# A nanobody against plasmid maintenance system killer

Asp35 stands out on the binding helix of our target, the plasmid maintenance system killer from Hyphomicrobiales: it carries a negative charge just one turn from a hydrophobic patch.

That residue aside, we begin with the two chains. All structures and binding outcomes here come from computational prediction, and none has been measured.

Target: MIKTFKHQGLYELFYEGATAKIDKKMHARIIVRLDRLEQVASISELNLPGYDFHSLKGFKPTRYTIHVNGPWCITFEIEDGDVYNVDFEQYH

Starting nanobody: EVQLVESGGGLVQTGGSLRLSCTASGSISDFQFMGWYRQVPGTQYELVAGILNSGRILYEDSVKGRFTISRDNAKNTLYLQMNSLKPEDTGMYYCAGLREDALGASWGQGTQVTVSS

In silico complex, binder last:
Amino acid sequence: MIKTFKHQGLYELFYEGATAKIDKKMHARIIVRLDRLEQVASISELNLPGYDFHSLKGFKPTRYTIHVNGPWCITFEIEDGDVYNVDFEQYH
Amino acid sequence: EVQLVESGGGLVQTGGSLRLSCTASGSISDFQFMGWYRQVPGTQYELVAGILNSGRILYEDSVKGRFTISRDNAKNTLYLQMNSLKPEDTGMYYCAGLREDALGASWGQGTQVTVSS
Repeated sequence: MIKTFKHQGLYELFYEGATAKIDKKMHARIIVRLDRLEQVASISELNLPGYDFHSLKGFKPTRYTIHVNGPWCITFEIEDGDVYNVDFEQYH
Repeated sequence: EVQLVESGGGLVQTGGSLRLSCTASGSISDFQFMGWYRQVPGTQYELVAGILNSGRILYEDSVKGRFTISRDNAKNTLYLQMNSLKPEDTGMYYCAGLREDALGASWGQGTQVTVSS
């Protein structure tokens, strides 16, 4: 269950289905990925085609990333099946 | 390639109701997200309502309490029940579906909804 967001645009997409803060061409893919994060019981469930799921080095607690589009990724932490500090970041 | 075809649009008076249907050429259970979008000519598409494969539903604020999205996987059809229609609801309504592994959504051709004063 997603508990907290760091990125307001992701919050708006998750609860309202729209935001002015993220390019509309990415909205549907983000909505699906956020819904997957809401449903997750185990991190192994995130090893899906096109997600490029992995951990990021140097974070405590561990941060994870899933790919959205181009350089854009959703990053987050997981504790006891809950998802925290969901952010939208550029990597690569 | 799943194709989506909308129907049920038309002309209706303010306060009236319409039910839009979107029939897929294949199984809609493969779409992790399906939604209804609308566009007034010269503007951008806006999400009206969306439904996730998890059963979670999203509505634009202006349609909450008036519109109901639903899906029937056995009929491969997405619905939008539109009640208490207003002139502001006038526009072209599009059905869209996104598979989790797809680069982009599949879109229908649209159905016109016109709400007269």

Numbering runs sequentially along each chain. The target's hydrophobic patch comprises Ala28, Ile31 and Val32, flanked by Arg29, Asp35 and Arg36. All three binder loops, CDR1 to CDR3, meet this helix. Each step modifies the best design so far, called the parent.

## Step 1: Gln32Asn/Leu103Glu

Binder Gln32 in CDR1 rests on target Val32, while Leu103 in CDR3 only grazes target Arg29. Following Gln32Asn/Leu103Glu, the complex is predicted to be more stable, and both replacements are carried forward.

The shorter Asn32 still meets Val32, and Glu103 remains at the fringe of Arg29. An acid may suit that positive neighborhood, but the contacts do not explain the gain, and neither replacement can be credited alone.

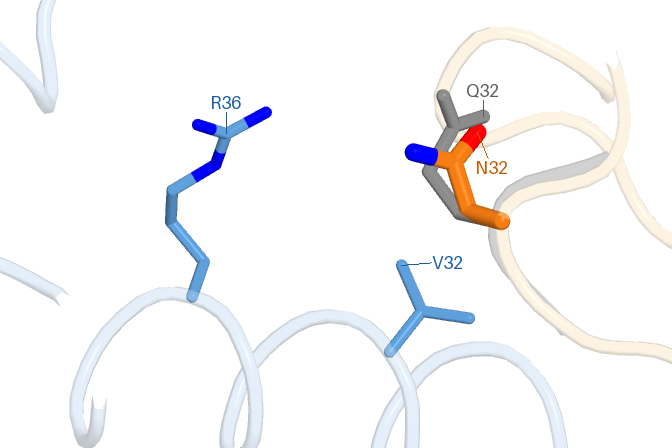
Gln32Asn beside target Val32 and Arg36, with the old side chain gray, the new one orange and target residues blue. The close-ups each come from a single predicted structure, whose polar contacts are dashed; a bond that most other predictions lack is treated as absent in the text.

## Step 2: Leu58Ser

Binder Leu58 in CDR2 lies against target Gly17 and Ile31. The Leu58Ser variant is modelled to engage the target far less strongly than the parent.

No reliable pose emerges, so new contacts cannot be assigned. A small, polar serine probably leaves uncovered the surface that leucine buries.

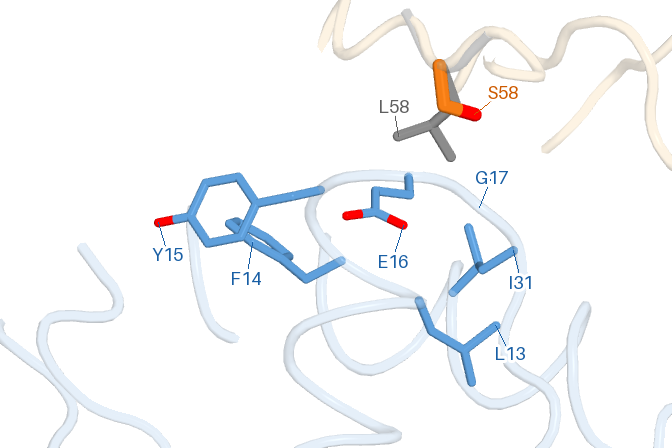
Leu58Ser, laid onto the parent's pose, with target Leu13 through Gly17 and Ile31.

## Step 3: Leu52Pro/Leu58Phe

In CDR2, Leu52 touches target Ile31 and Asp35, and Leu58 covers target Gly17 and Ile31. Benchmarked against the parent, this variant ranks far lower for predicted binding.

Its placement on the target is uncertain. Proline may distort the loop's backbone, and phenylalanine may be too bulky, but their effects cannot be separated.

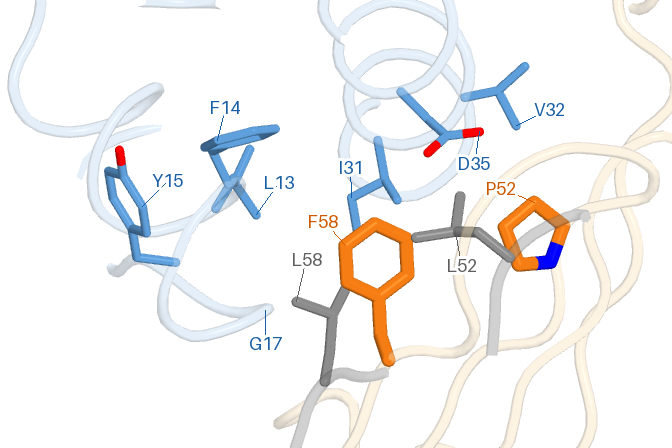
Leu52Pro/Leu58Phe among target residues including Gly17, Ile31 and Asp35.

## Step 4: Arg56Tyr

Binder Arg56 in CDR2 forms a salt bridge with target Asp35, lies against target Phe14 and donates a hydrogen bond to the Phe14 backbone. The Arg56Tyr variant is expected to bind far less avidly than the parent.

The prediction yields no trustworthy complex. Tyrosine is neutral and rigid, so it probably cannot link the two target helices as the flexible, charged arginine does.

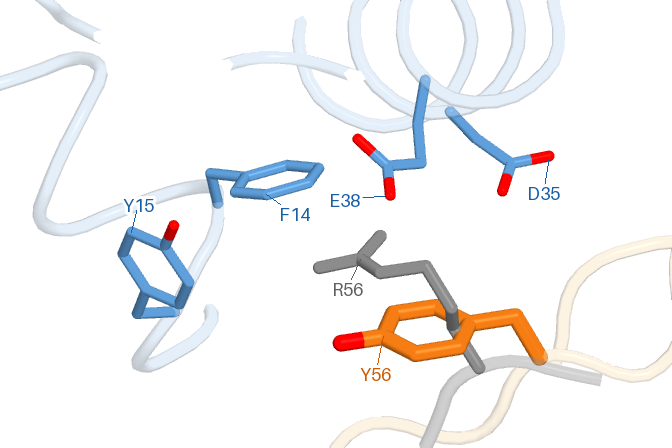
Arg56Tyr with target Phe14, Tyr15, Asp35 and Glu38.

## Step 5: Ser54Thr

Binder Ser54 in CDR2 hydrogen-bonds to target Asp35 and touches target Gln39. Following Ser54Thr, the computed complex is much less stable.

Thr54 keeps the bond to Asp35 and even adds one to Gln39, while binder Leu58 loses target Gly17. The extra methyl group may shift the loop, though the contacts hardly explain so large a loss. An added hydrogen bond is no guarantee of improvement.

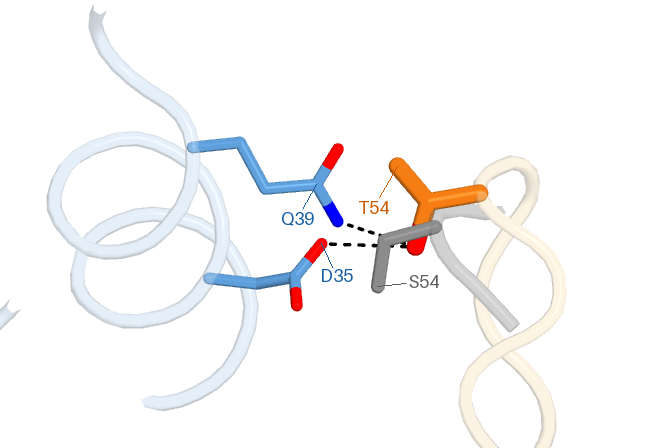
Ser54Thr with target Asp35 and Gln39.

## Step 6: Ser54Gly/Arg56Lys

Binder Ser54 and Arg56 both hold target Asp35, and they also touch target Gln39 and Phe14, respectively. This variant is predicted to engage the target much less strongly than the parent.

There is no dependable pose to inspect. Glycine removes the hydroxyl, and lysine keeps the charge without arginine's broad array of hydrogen-bond donors. Either could loosen the hold on Asp35.

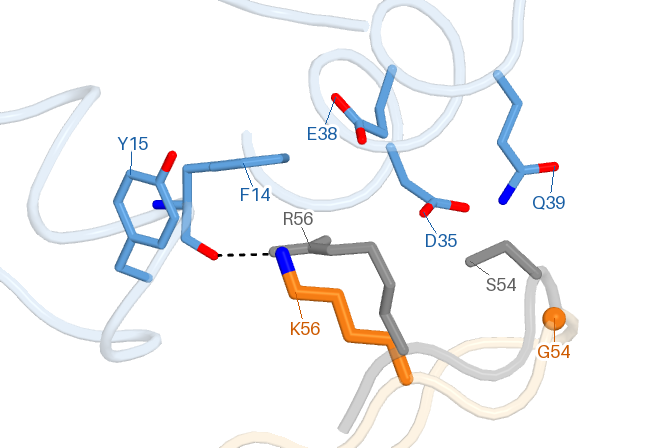
Ser54Gly/Arg56Lys with target residues including Phe14, Asp35 and Gln39.

## Step 7: Leu52Arg

Binder Leu52 sits against target Ile31 and Asp35. Set beside the parent, the Leu52Arg variant ranks far lower for computed binding.

It finds no convincing position on the target. Although arginine could in principle pair with Asp35, binder Arg56 already does so, and a long charged chain probably fits poorly against Ile31.

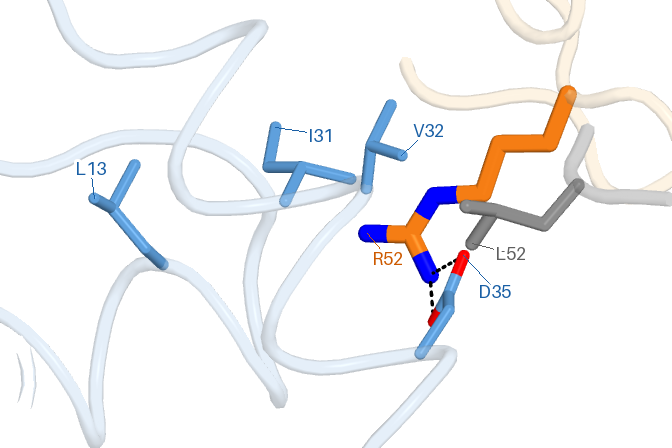
Leu52Arg with target Leu13, Ile31, Val32 and Asp35.

## Step 8: Ala105Leu

Binder Ala105 in CDR3 makes no consistent contact with the target. The Ala105Leu variant is expected to bind more avidly, and it becomes the parent.

Leu105 reaches target Ala28, and binder Leu98 gains target Val32, while binder Glu100 lets go of target Val32 and Tyr51. The longer side chain plausibly extends the hydrophobic cover enough to outweigh those losses.

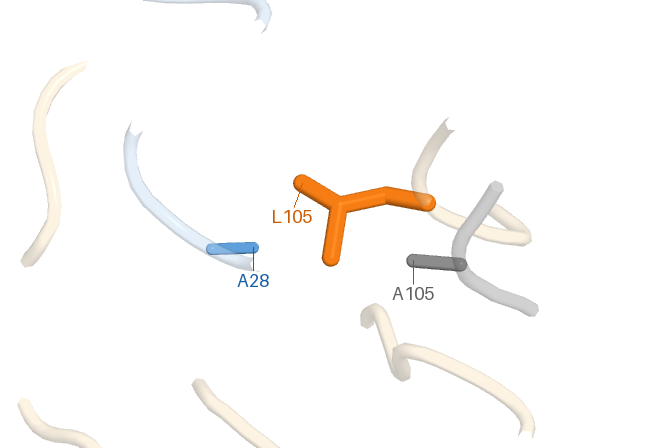
Ala105Leu with target Ala28.

## Step 9: Leu52Ile/Leu58Asp

Binder Leu52 now touches target Ile31, Val32 and Asp35, while Leu58 still meets target Gly17 and Ile31. With both replaced, the complex is predicted to be far less stable.

The pose is unresolved. Burying aspartate against a nonpolar surface should be costly, but this pair alone cannot tell us which replacement is responsible.

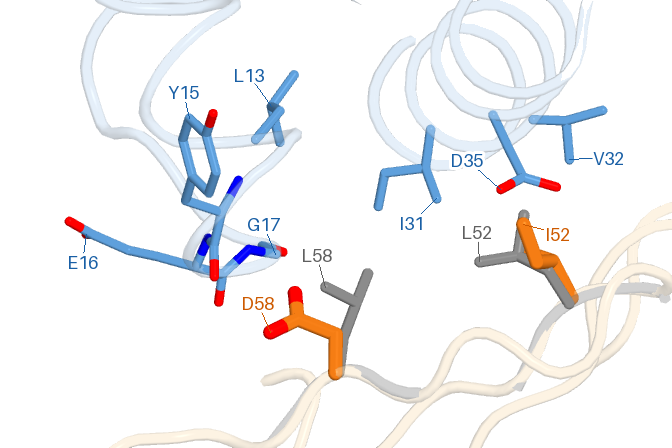
Leu52Ile/Leu58Asp, laid onto the parent's pose, with target residues including Glu16, Gly17, Ile31 and Asp35.

## Step 10: Leu52Ile

Here only binder Leu52, lying on target Ile31, Val32 and Asp35, is replaced. The variant is modelled to engage the target about as strongly as the parent, which is retained.

Ile52 keeps Ile31 and Asp35. Binder positions 33, 52 and 98 lose Val32, and Ser54 loses target Gln39, perhaps offset by new bonds from binder Asp101 to target Arg29 and Arg33. Since isoleucine is tolerated, Leu58Asp is the likely cause of the loss in step 9.

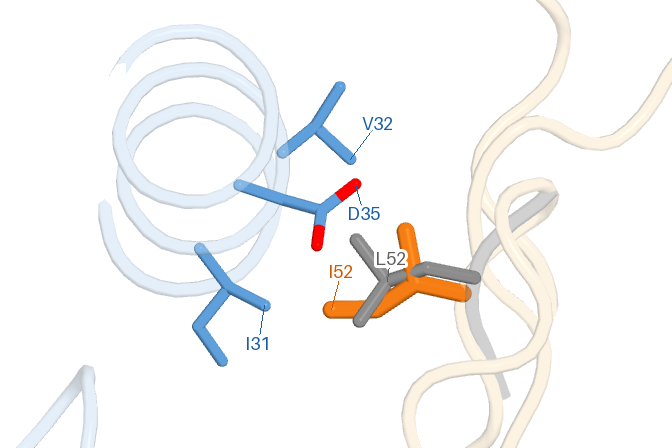
Leu52Ile with target Ile31, Val32 and Asp35.

## Step 11: Arg56Pro/Ala102Lys

In this parent, Arg56 rests on target Phe14 and bonds to its backbone, and Ala102 in CDR3 makes a backbone hydrogen bond with target Arg29. The double variant ranks below the parent for predicted binding.

Pro56 gives up Phe14 and only brushes target Asp35, whereas Lys102 preserves the backbone bond. Elsewhere, binder Glu100 regains target Val32 and Tyr51, while Phe33 loses Val32 and Ser54 loses Gln39. Removing arginine is the likelier cause, although it is not isolated.

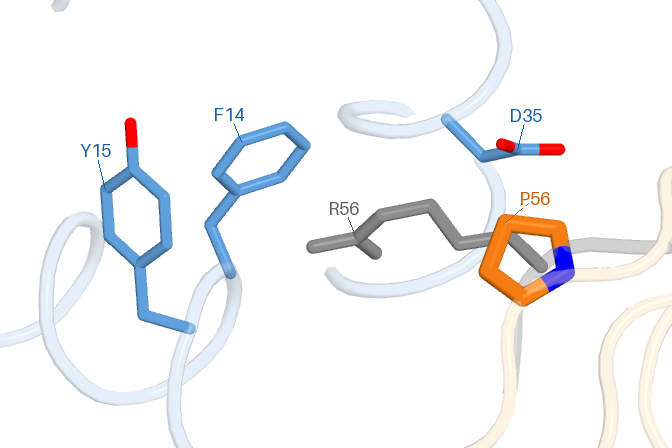
Arg56Pro with target Phe14, Tyr15 and Asp35.

## Step 12: Ser54Ile

Binder Ser54 offers its hydroxyl to target Asp35 and sits beside target Gln39. The Ser54Ile variant is expected to bind less avidly than the parent.

Ile54 still touches Gln39 but loses the hydrogen bond, and binder Phe33 slips off target Val32. Threonine keeps that bond and also fares badly, so small size or lack of branching probably matters here too.

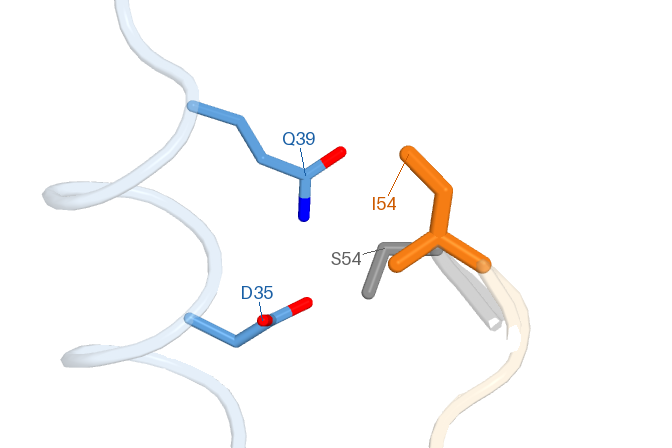
Ser54Ile with target Asp35 and Gln39.

## Step 13: Phe33Asn/Ser54Asp

Binder Phe33 in CDR1 covers target Ile31 and Val32, and Ser54 bonds to target Asp35. Following Phe33Asn/Ser54Asp, the modelled complex is far less stable.

No credible arrangement of the chains appears. Asp54 may repel Asp35, and Asn33 would put a polar group on the hydrophobic patch. Either or both could be responsible.

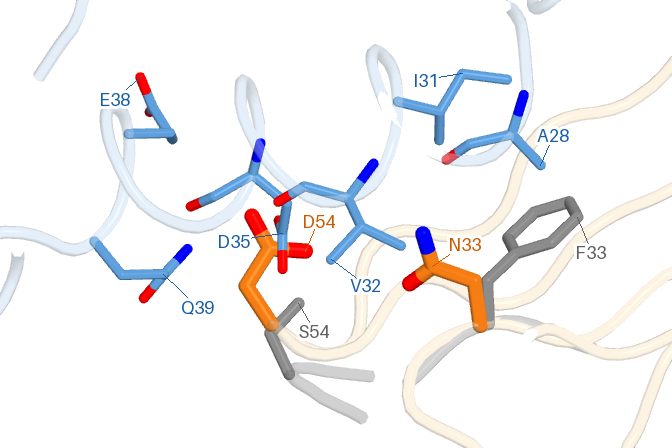
Phe33Asn/Ser54Asp, laid onto the parent's pose, with target residues including Ile31, Val32, Asp35 and Gln39.

## Step 14: Phe33Leu

Binder Phe33, whose ring lies on target Ile31 and Val32, is now replaced alone. The Phe33Leu variant is predicted to engage the target more strongly and becomes the parent.

Leu33 touches target Ala28 instead. Binder Ser54 adds a backbone hydrogen bond to target Asp35, and Glu100 recovers its contact with target Val32 and its bond to Tyr51. A smaller hydrophobic residue may let the neighboring loops settle more closely.

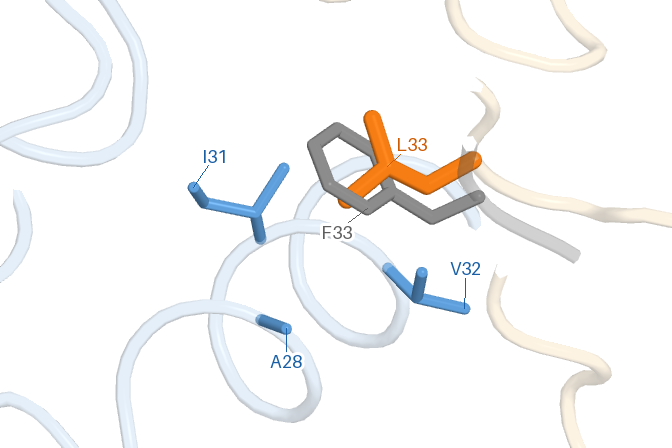
Phe33Leu with target Ala28, Ile31 and Val32.

## Step 15: Leu98Arg

Binder Leu98 in CDR3 nestles among target Ala28, Arg29 and Val32. Compared with the parent, Leu98Arg ranks far lower for predicted binding.

The pose is too uncertain to read. Arginine would bring a charge onto nonpolar surface, next to the like charge of Arg29, and both effects are probably unfavorable.

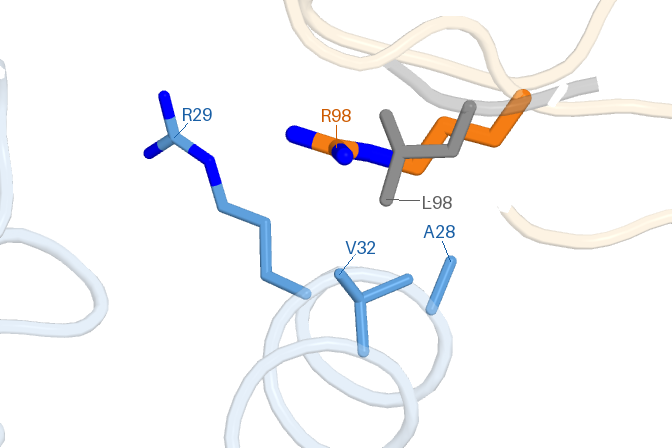
Leu98Arg with target Ala28, Arg29 and Val32.

## Step 16: Leu98Ser

The same binder leucine, touching target Ala28, Arg29 and Val32, now becomes serine. This variant is expected to bind much less avidly than the parent.

Ser98 scarcely reaches Val32. Together with step 15, this suggests that the position needs nonpolar bulk, since avoiding a charge is not enough.

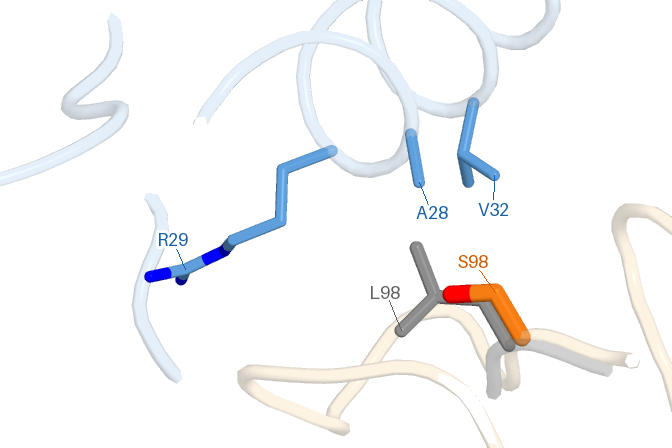
Leu98Ser with target Ala28, Arg29 and Val32.

## Step 17: Asn32Val

Binder Asn32 leans on target Val32. Following Asn32Val, the complex is computed to be less stable.

The new valine keeps that contact, and binder Leu33 joins it there. However, binder Ser54 loses its backbone bond to target Asp35, Leu58 leaves target Gly17, and Glu100 leaves target Val32. The branched side chain may disturb how the binder sits, so added hydrophobicity does not always help.

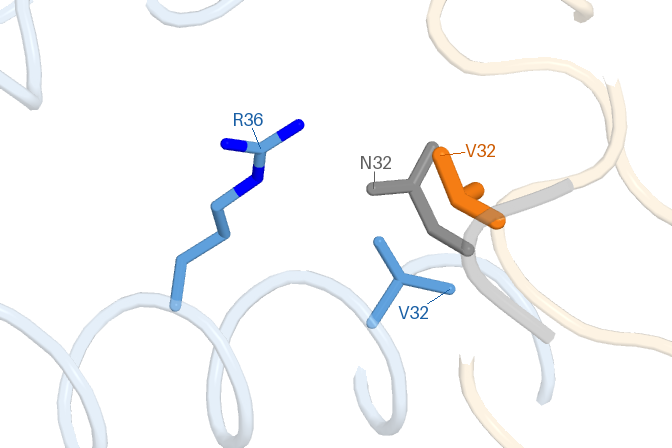
Binder Asn32Val with target Val32 and Arg36.

## Step 18: Leu52Val

Binder Leu52 contacts target Ile31 and Asp35. The Leu52Val variant is predicted to engage the target about as strongly as the parent, which stays in place.

Val52 retains only Asp35, but binder Leu33 picks up Ile31 and Asn53 gains a backbone hydrogen bond with Asp35. The neighbors appear to compensate for the shorter side chain.

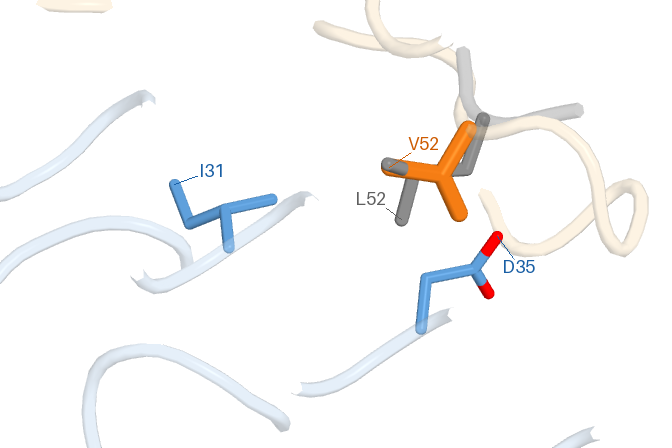
Leu52Val with target Ile31 and Asp35.

## The resulting design: Gln32Asn/Phe33Leu/Leu103Glu/Ala105Leu

The best design is the one made in step 14. Its predicted binding is far better than that of the starting nanobody, and its interface is modelled with confidence.

Final sequence: EVQLVESGGGLVQTGGSLRLSCTASGSISDFNLMGWYRQVPGTQYELVAGILNSGRILYEDSVKGRFTISRDNAKNTLYLQMNSLKPEDTGMYYCAGLREDAEGLSWGQGTQVTVSS

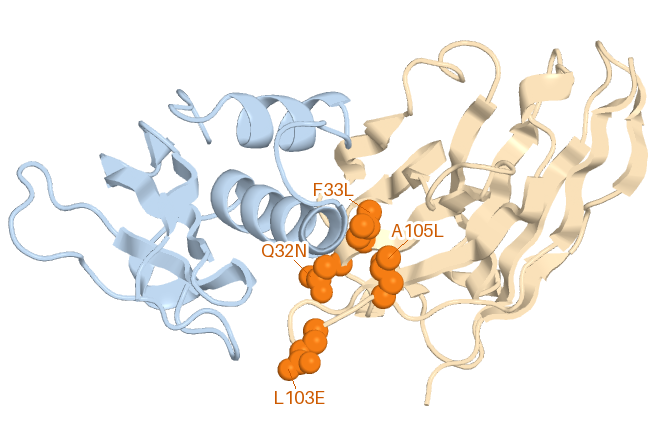
The whole final complex, with the target pale blue, the binder pale orange and the side chains that differ from the start as orange spheres.

## What this target wants from a binder

The predictions favor precise polar partners for target Asp35: a small serine at binder position 54, and an arginine at 56 that also reaches target Phe14. Every variant that alters either one fares worse.

Around target Ala28, Ile31 and Val32, they favor aliphatic side chains, with leucine at binder positions 33, 58, 98 and 105. Position 52 accepts leucine, isoleucine or valine. At the rim, binder Asn32 is preferred to valine, though its benefit over glutamine cannot be separated from that of Glu103. Binder Glu100 pairs with target Arg36 and Tyr51 but is never varied.

The predictions argue against charged or small polar residues at 58 and 98, arginine at 52, branching at 54, and giving up the arginine at 56.